Target: the bacterial protein Lipocalin-like domain-containing protein, numbered sequentially as shown: MKARAAIIATSSTMMLLSCSTASPPPNQVVGTWRMVSATIERGETARPAYGERPSGLLTFTPEMRYVEVLTDSTIAPFRSEVRGEGTDAENRAAMAGSIGMFGTYTVDENGEFSTNRVEGATFPNWIGDVRTRDELRITVDGDRMTENFTRPDGTSIQIIFERVRNS

Binder: the starting antibody Fv, with heavy and light chains each numbered sequentially as shown: VH: QVQLVQSGAEVKKPGASVKVSCKASGYTDEFAKLHWVRQAPGQGLEWMGETSPYNGVTTYNEKFKGKATMTRDTSTSTAYMELSSLRSEDTAVYYCTILVKGPVSKGYWGQGTLVTVSS VL: DIVMTQTPLSLSVTPGQPASISCRSSQSLFADFDFGKLEWYLQKPGQSPKLLIYKVPKRASGVPDRFSGSGSGTGFTLKISRVEAEDVGVYYCFQSFSSPKTFGGGTKLEIK

This is the structural model for those sequences.
Amino acid sequence: MKARAAIIATSSTMMLLSCSTASPPPNQVVGTWRMVSATIERGETARPAYGERPSGLLTFTPEMRYVEVLTDSTIAPFRSEVRGEGTDAENRAAMAGSIGMFGTYTVDENGEFSTNRVEGATFPNWIGDVRTRDELRITVDGDRMTENFTRPDGTSIQIIFERVRNS
Amino acid sequence: QVQLVQSGAEVKKPGASVKVSCKASGYTDEFAKLHWVRQAPGQGLEWMGETSPYNGVTTYNEKFKGKATMTRDTSTSTAYMELSSLRSEDTAVYYCTILVKGPVSKGYWGQGTLVTVSS
Amino acid sequence: DIVMTQTPLSLSVTPGQPASISCRSSQSLFADFDFGKLEWYLQKPGQSPKLLIYKVPKRASGVPDRFSGSGSGTGFTLKISRVEAEDVGVYYCFQSFSSPKTFGGGTKLEIK
Repeated sequence: MKARAAIIATSSTMMLLSCSTASPPPNQVVGTWRMVSATIERGETARPAYGERPSGLLTFTPEMRYVEVLTDSTIAPFRSEVRGEGTDAENRAAMAGSIGMFGTYTVDENGEFSTNRVEGATFPNWIGDVRTRDELRITVDGDRMTENFTRPDGTSIQIIFERVRNS
Repeated sequence: QVQLVQSGAEVKKPGASVKVSCKASGYTDEFAKLHWVRQAPGQGLEWMGETSPYNGVTTYNEKFKGKATMTRDTSTSTAYMELSSLRSEDTAVYYCTILVKGPVSKGYWGQGTLVTVSS
Repeated sequence: DIVMTQTPLSLSVTPGQPASISCRSSQSLFADFDFGKLEWYLQKPGQSPKLLIYKVPKRASGVPDRFSGSGSGTGFTLKISRVEAEDVGVYYCFQSFSSPKTFGGGTKLEIK
């Protein structure tokens, strides 16, 4: 009588591998991001949204808050050293070429950006605004973040950010 | 639940003034602006202006500058609109409202306050 | 000021039939970073206005899906796919893009 020892190589052995427990990061956007480029496109035309030398930072905190300052770094300094005493042309250039704002944000169950709310802004008309993913789409791929605004008329506004690493 | 409750109807003579109140209950958004809208009898809606709750800054429709004064008391969550030098054409329903800012903000309207100006 | 022109001034519709209301602005309601600030309201008889559509084409919470908004630039449309008796009232478009904020003149919807 041949006795064969049965070696139990079952799906149970595969089940022991389920203990690999690295969780995905709960928040993909957290961190500090430096603006690299900002482009407005409509049809065949494209122009920079913050000039040829965009400069800005966007920070998302773990406390679900954000702050950003985005500028065209080529805007000329004001002639007066007293803030608020610019000419109409100086004030217009500064307001059109820069924005500062802060507030709260949310992410979805996958850690992707979902909404933000503007609590304060250098353009006061935006205070209280809520933006959602279908209006303001933010995607992260490693150290690159892409922000897209798409209007119903087909205008696309894209801002590219790179993650700022501690040195 | 956010609810806007306005003061009751007023009857005034020409030349008088009136102050309409709008109290928010359940309202917690310190950055939401409060707007005033009027509707004359049988007429459409007309935006009069807005007051920021954060800093009290008011933006008036130019048509109502000098006629309307919009203020708020954050300690009681109440906004006010005063109409001065009333004339018969100021007869209207006056609404306070918080306009929609996004999907979590539904927009809210007061029940309206009828102001009647008659001699 | 941005003038909002609504057409038609009134509309008489058989229940179950579609309705369409147009709103045209005297200036574009879009800018580079603006997400659209055009809304539609329904004011039923004796009531405060109620929001139907905000940031065209978004539908407000609790509004039936038979209501839809569309448009961009200067031309906007509110459509009701199947009119019901409860839809009676005056419809207003509203722009909050530029001060002073302005309403359209209104469109009265009646049931035949």

Every structure, contact and binding effect described here comes from a prediction model's own scoring of the modelled interface; none of it was measured in a laboratory.

## Heavy-chain Ser52Ala

This mutation replaces a small polar side chain in CDR-H2 with a smaller nonpolar one. The variant is a far better predicted binder than the starting design and becomes the working design. The starting design has no pose reliable enough to compare, and in the new model Ala52 has no lasting contact with the target. The contacts therefore leave the gain unexplained.

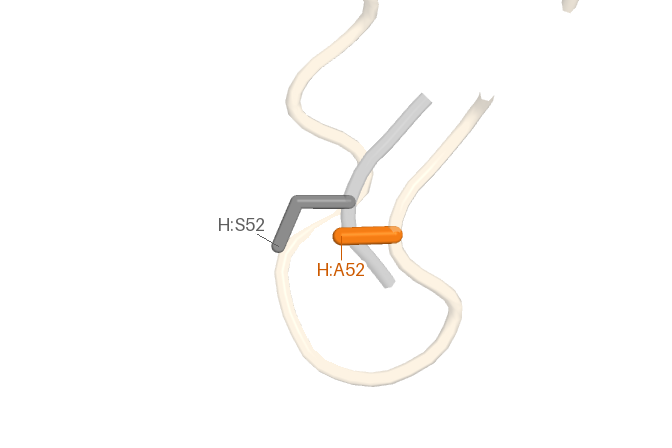
Heavy-chain Ser52Ala, with the old side chain in gray and the new one in orange; target residues would be blue, but none is close enough to be drawn. Each close-up shows one of several predicted models, with close polar atoms joined by dashes; the discussion ignores those that don't recur across predictions.

## Light-chain Lys37Arg

This mutation in CDR-L1 exchanges one basic side chain for another. The variant is inferior by the computed score, so the working design keeps Lys37. Lys37 has no settled target contact, whereas Arg37 forms a salt bridge with the target's Asp129. Meanwhile, light-chain Asp34 loses its hydrogen bond to, and its packing against, the target's Trp126. The new charge pairing is chemically sensible, but evidently not sufficient here; the contacts do not settle why.

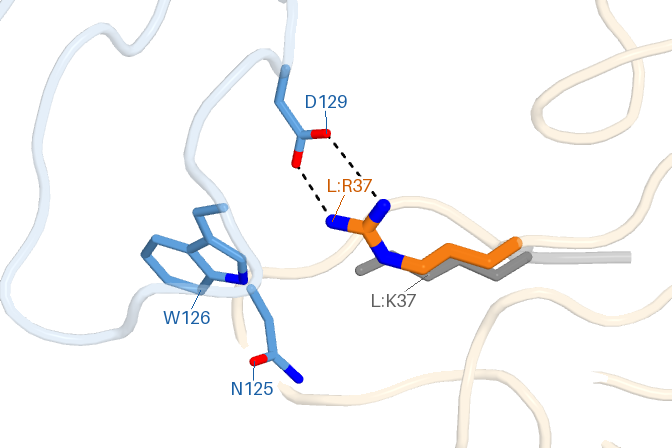
Light-chain Lys37Arg, shown with target residues Asn125, Trp126 and Asp129.

## Heavy-chain Pro103Lys with light-chain Phe33Tyr

These mutations fall in CDR-H3 and CDR-L1. Together they are predicted to be severely damaging, and neither is carried forward. In the working design, Pro103 lies against the target's Val130 and Thr132, while Phe33 sits among Ala49, Tyr50, Trp126, Phe149 and Ile157 of the target. The variant yields no dependable pose. Tyrosine's added hydroxyl may suit that largely nonpolar pocket poorly, but the lysine could equally be responsible.

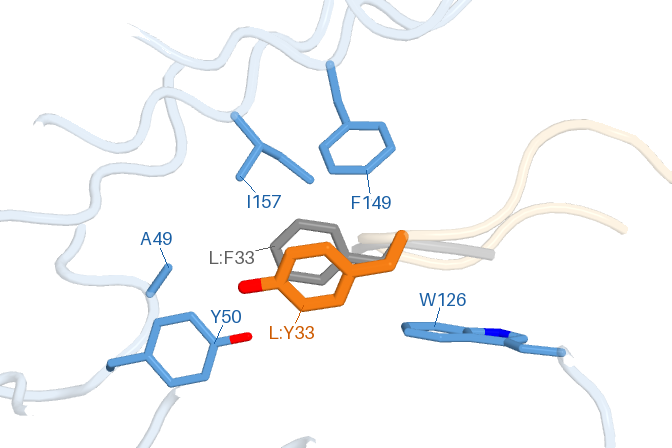
Light-chain Phe33Tyr, shown with target residues Ala49, Tyr50, Trp126, Phe149 and Ile157.

## Light-chain Asp32Tyr

Here a compact acidic residue in CDR-L1 becomes a large aromatic one. Predicted affinity is far lower, and the working design retains Asp32. That aspartate touches the target's Ile40 and forms a salt bridge with its Arg47. With Tyr32 the model no longer offers a trustworthy pose, so replacement contacts cannot be read. The likeliest inference is that tyrosine's bulk is hard to accommodate.

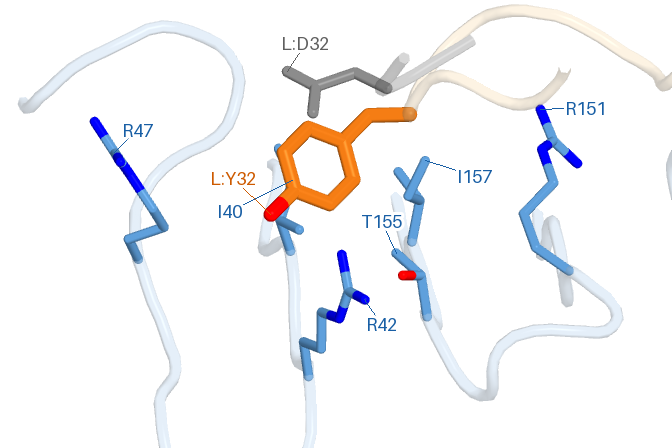
Light-chain Asp32Tyr, shown with target residues Ile40, Arg47 and Arg151 among its surroundings.

## Light-chain Phe33Leu with Phe35Tyr

Both mutations are in CDR-L1: one removes an aromatic ring, the other adds a hydroxyl to one. The pair is a far poorer predicted binder, and the working design stands. Phe33 fills the nonpolar region around the target's Trp126, Phe149 and Ile157; Phe35 rests on the target's Arg151 and Pro152. No reliable pose shows what replaces these contacts. Leucine may fill the pocket less well than phenylalanine, though the two effects cannot be separated.

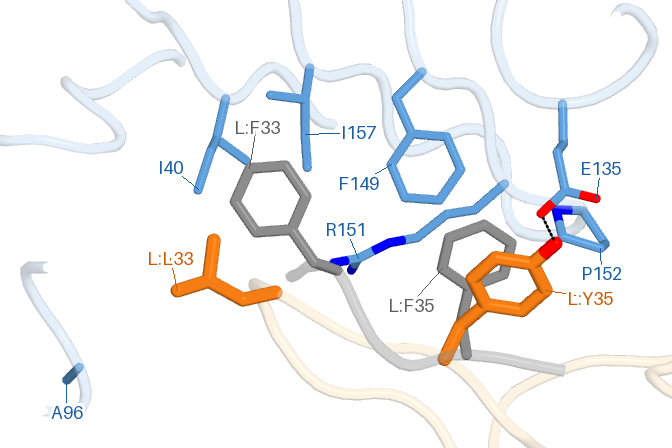
Light-chain Phe33Leu and Phe35Tyr, shown with target residues including Phe149, Arg151, Pro152 and Ile157.

## Heavy-chain Phe31Val with light-chain Asp34Ile

One mutation trims an aromatic side chain in CDR-H1; the other makes an acidic position in CDR-L1 nonpolar. The variant is far inferior by the computed score and is not adopted. Phe31 covers the target's Glu119, while Val31 only grazes Arg117 and Gly128. Asp34 hydrogen-bonds to the target's Trp126 and packs against it; Ile34 is left with a marginal contact to Arg151. Valine's smaller surface may contribute, but the pair does not reveal which change matters more.

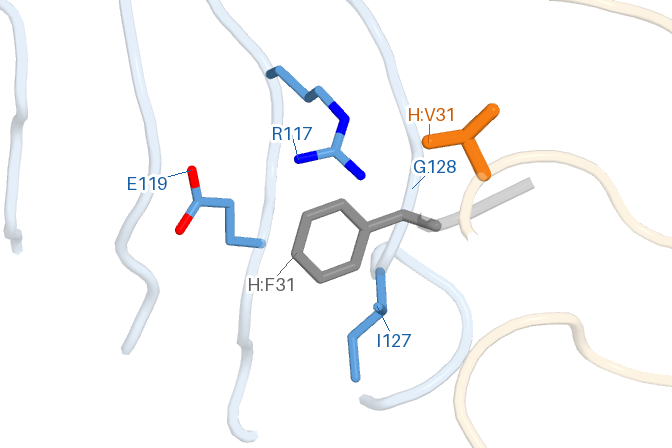
Heavy-chain Phe31Val, shown with target residues Arg117, Glu119, Ile127 and Gly128.

## Heavy-chain Pro103Ile with light-chain Phe30Leu

These mutations place branched aliphatic residues in CDR-H3 and CDR-L1. Predicted affinity drops sharply, leaving the working design unchanged. Pro103 contacts the target's Val130 and Thr132, but Ile103 keeps only a faint touch on Val130. Phe30 spans the target's Arg151, Pro152 and Asp153; Leu30 retains only Asp153. Light-chain Lys37 gains a salt bridge with the target's Asp129, without rescuing the score. Reduced surface coverage is a plausible reason, with the blame undivided.

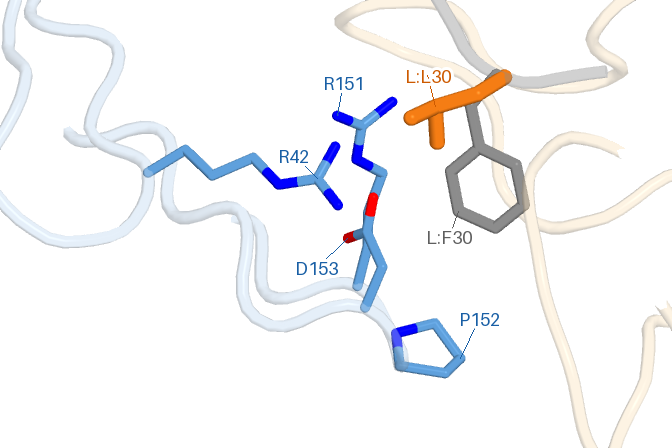
Light-chain Phe30Leu, shown with target residues Arg42, Arg151, Pro152 and Asp153.

## Light-chain Phe30Leu alone

The same CDR-L1 mutation is now made by itself. It is predicted to be damaging, by a plain margin rather than a large one, and Phe30 stays. Leu30 again holds the target's Asp153 but gives up Arg151 and Pro152, perhaps because it is smaller than phenylalanine and lacks its ring. Light-chain Asp34 also leaves Trp126 and comes near the target's Asp129, a pairing of like charges. Lys37 forms a salt bridge with that same Asp129.

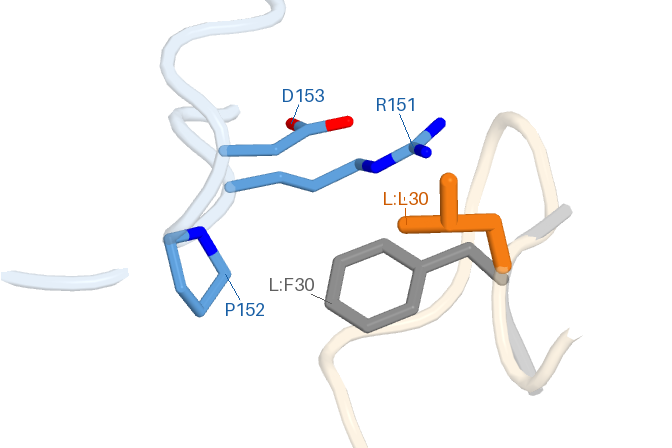
Light-chain Phe30Leu as a single mutation, shown with target residues Arg151, Pro152 and Asp153.

## Heavy-chain Pro103Asn

This CDR-H3 mutation exchanges a rigid nonpolar residue for a polar one. It is predicted to be tolerated, with essentially no change in score, and the working design is kept as it was. Pro103 leans on the target's Val130 and Thr132. Asn103 keeps the Thr132 contact, and its side chain hydrogen-bonds to the backbone of Val130 and to Glu135. These polar contacts may make up for the lost packing on Val130.

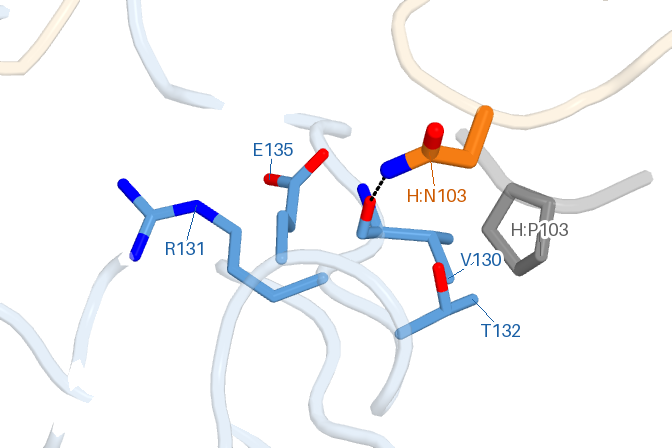
Heavy-chain Pro103Asn, shown with target residues Val130, Arg131, Thr132 and Glu135.

## Light-chain Asp34Thr with Lys37Arg

Both mutations are in CDR-L1: the first removes an acidic group, the second retains a basic one. The variant is far superior by the computed score, and both mutations enter the working design. Asp34 had hydrogen-bonded to the target's Trp126; Thr34 makes only light contact with Trp126 and Arg151. Arg37 gains a salt bridge with the target's Asp129. Removing a negative charge near Asp129 may help, but Asp34Thr is not tested alone. Since Lys37Arg alone is inferior, the benefit belongs to the combination.

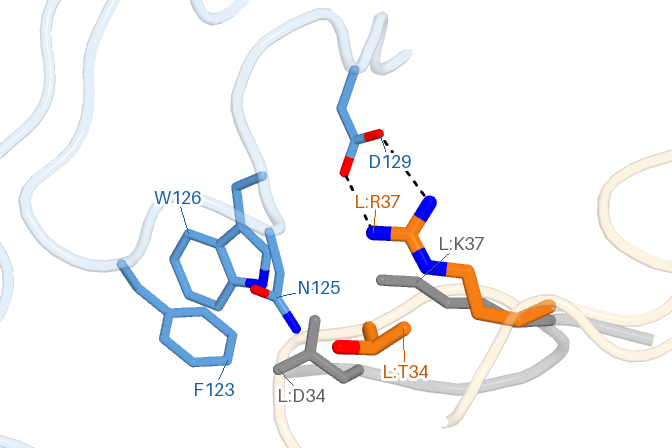
Light-chain Asp34Thr and Lys37Arg, shown with target residues Asn125, Trp126 and Asp129.

## Light-chain Phe30Trp with Lys58Ile

These mutations enlarge an aromatic side chain in CDR-L1 and remove a positive charge from CDR-L2. The variant is a far poorer predicted binder, and neither mutation is retained. Trp30 keeps the target's Arg151 but loses Pro152. Lys58 hydrogen-bonds to the target's Thr132 and forms salt bridges with Asp134 and Glu135; Ile58 merely skims the two acids. Isoleucine cannot replace the lost charge pairing, a likely part of the damage, although the tryptophan may share in it.

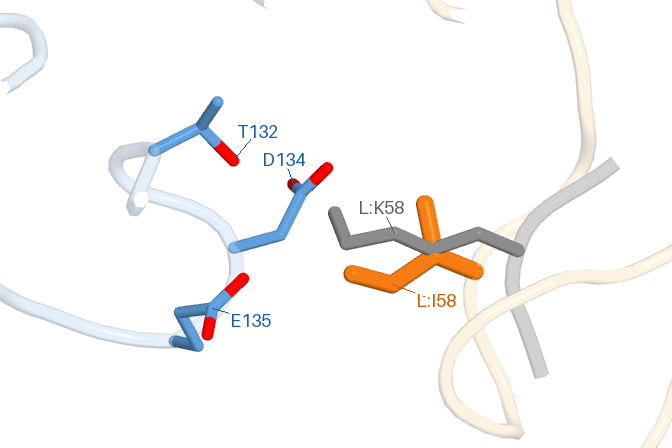
Light-chain Lys58Ile, shown with target residues Thr132, Asp134 and Glu135.

## Heavy-chain Phe31Lys with Lys101Tyr

One mutation brings a positive charge to CDR-H1; the other removes one from CDR-H3. Together they leave predicted affinity about level, and the working design remains in place. Phe31 covers the target's Arg117, Glu119, Ile127 and Gly128. Lys31 keeps contact with Arg117 and adds a backbone hydrogen bond to it. Lys101 gives up its own backbone hydrogen bond to Arg117 and its salt bridge with Asp129, while Tyr101 settles on Val130. Gains and losses may offset each other, but the separate effects are unknown.

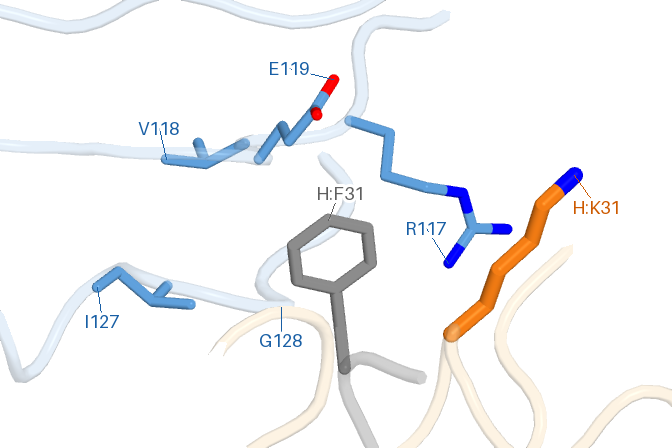
Heavy-chain Phe31Lys, shown with target residues Arg117, Glu119, Ile127 and Gly128.

## Light-chain Pro57Leu

This CDR-L2 mutation replaces one nonpolar residue with a more flexible one. It is predicted to be advantageous, by a clear but not large margin, and Leu57 joins the working design. Pro57 has only a glancing contact with the target's Pro152, whereas Leu57 lies firmly against it. This added nonpolar contact is a reasonable explanation. Elsewhere, the side chain of Arg37 gains a hydrogen bond to the backbone of the target's Asn125, and light-chain Asp32 exchanges its salt bridge with Arg47 for a backbone hydrogen bond to Arg151.

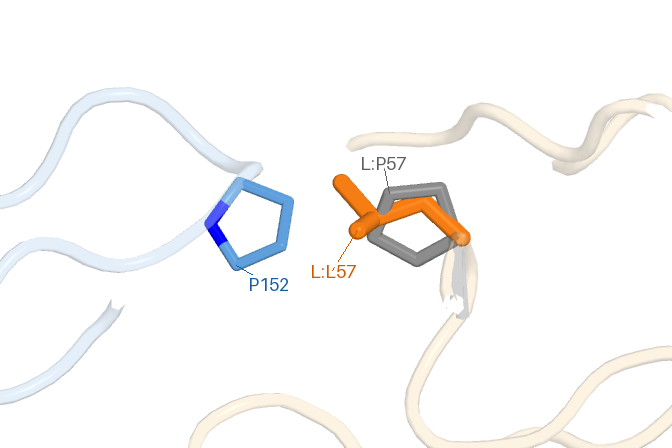
Light-chain Pro57Leu, shown with target residue Pro152.

## Light-chain Asp32Ser

This mutation in CDR-L1 removes a negative charge while keeping the side chain small. It is predicted to be tolerated, with no meaningful shift in score, and Asp32 remains in the working design. Asp32 touches the target's Trp126 and makes a backbone hydrogen bond to Arg151. Ser32 loses the first contact and keeps the second. Because that bond comes from the backbone, it need not depend on the side chain's charge, which may explain the tolerance.

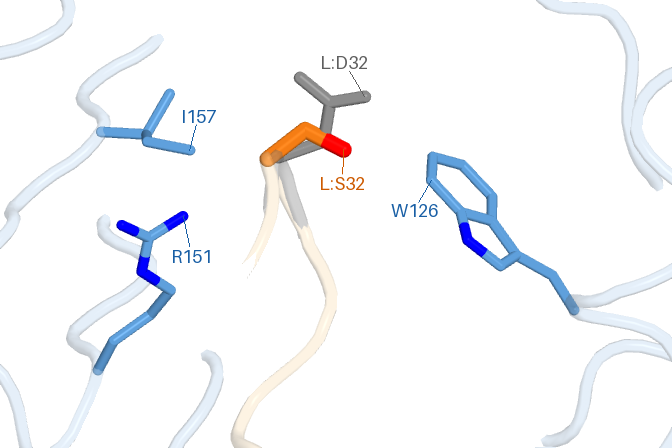
Light-chain Asp32Ser, shown with target residues Trp126, Arg151 and Ile157.

## Heavy-chain Lys101Asp with Pro103Trp

These CDR-H3 mutations reverse a charge and introduce a large aromatic residue. The variant is plainly inferior by the computed score, so the working design keeps Lys101 and Pro103. Lys101 forms a salt bridge with the target's Asp129 and a backbone hydrogen bond to Arg117; Asp101 only brushes Gly128 and Asp129. Trp103 gains packing against Arg117 and Val130. Placing one acid beside another is probably unfavorable, though the tryptophan's share is not isolated.

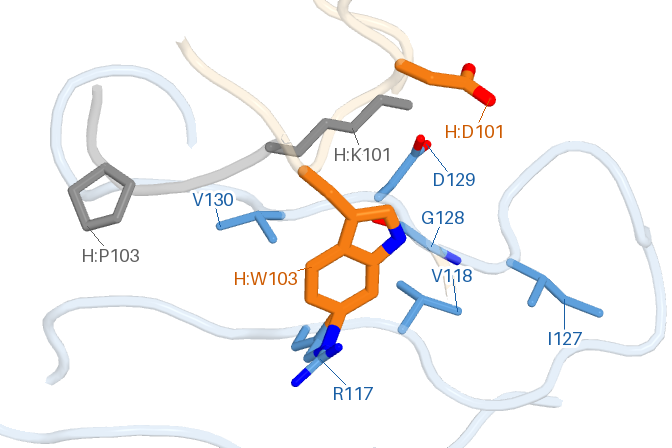
Heavy-chain Lys101Asp and Pro103Trp, with the old binder laid onto the new pose, shown with target residues Arg117, Asp129 and Val130.

## Light-chain Phe30Ile

This mutation substitutes a branched aliphatic side chain for an aromatic one in CDR-L1. Predicted affinity is nearly the same, and Phe30 stays in the working design. Phe30 rests on the target's Pro152 and Asp153, while Ile30 has only weak contact with Arg151 and Asp153. Light-chain Asp32 returns to its salt bridge with Arg47, and Phe33 shifts away from Phe149 and Ile159 toward Tyr50. The regained charge pairing may compensate for the thinner packing.

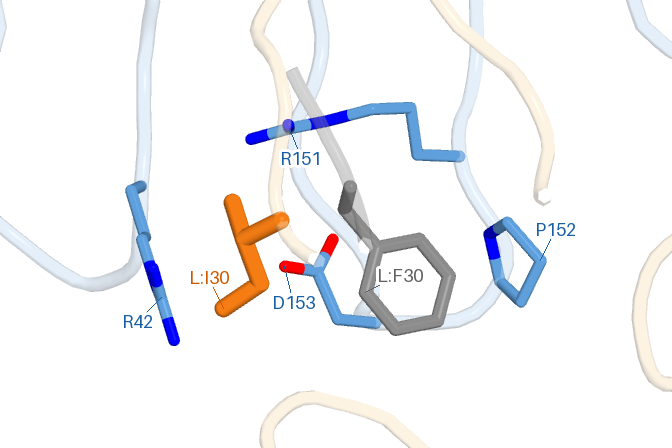
Light-chain Phe30Ile, shown with target residues Arg42, Arg151, Pro152 and Asp153.

## Light-chain Phe30Leu, revisited

The mutation tried earlier is now made with Thr34, Arg37 and Leu57 present. This time it is predicted to be tolerated, scoring about level with the working design, which is left unaltered. Leu30 contacts the target's Arg151 and Asp153 but not Pro152. Light-chain Asp32 forms salt bridges with Arg47 and Arg151, while Phe35 loses Phe149. Leu57 already covers Pro152, which may make the ring at position 30 less necessary.

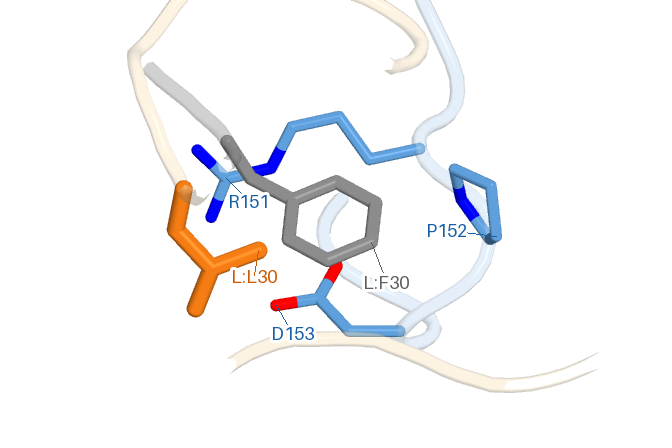
Light-chain Phe30Leu in the later working design, shown with target residues Arg151, Pro152 and Asp153.

## The final design

The best design overall carries heavy-chain Ser52Ala and light-chain Asp34Thr, Lys37Arg and Pro57Leu. It is a far better predicted binder than the starting design, and its modelled interface is confident.

Final design: VH: QVQLVQSGAEVKKPGASVKVSCKASGYTDEFAKLHWVRQAPGQGLEWMGETAPYNGVTTYNEKFKGKATMTRDTSTSTAYMELSSLRSEDTAVYYCTILVKGPVSKGYWGQGTLVTVSS VL: DIVMTQTPLSLSVTPGQPASISCRSSQSLFADFTFGRLEWYLQKPGQSPKLLIYKVLKRASGVPDRFSGSGSGTGFTLKISRVEAEDVGVYYCFQSFSSPKTFGGGTKLEIK

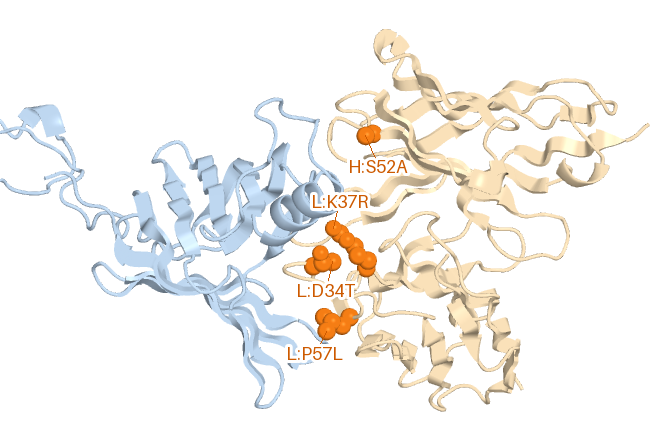
The whole final complex, with the target in pale blue, the binder in pale orange and the side chains that differ from the start as orange spheres.

## What this target wants from a binder

The predictions favor a nonpolar light-chain core. Phe33 sits against the target's Trp126, Phe149, Ile157 and Ile159, with Phe35 beside it. Tyrosine or leucine at 33, and tyrosine at 35, appear only in strongly damaging pairs, so keeping both phenylalanines is the cautious choice. Leucine at 57 is favored for covering Pro152. Position 30 accepts leucine or isoleucine in the final setting, though leucine is inferior in the earlier one.

Around this core, the target's acidic residues call for basic partners. Light-chain Arg37 pairs with Asp129, but is favored only together with Thr34. Lys58 meets Asp134 and Glu135, and Lys55 meets Glu135; losing the charge at 58 accompanies a large predicted loss, while position 55 is untested. Light-chain position 32 is better kept small: serine is tolerated and tyrosine is not.

On the heavy chain, Asp29 pairs with the target's Arg117 but is also untested. Phe31 and Lys101 can change together to lysine and tyrosine without predicted cost, whereas valine at 31 and aspartate at 101 occur only in inferior pairs. Position 103 accepts asparagine; lysine, isoleucine and tryptophan there come only with poorer partnered variants. Alanine at 52 is strongly favored, for reasons the contacts do not show.

The main things to avoid are acids facing Asp129, bulk at light-chain position 32, and the loss of positive charge near Asp134 and Glu135.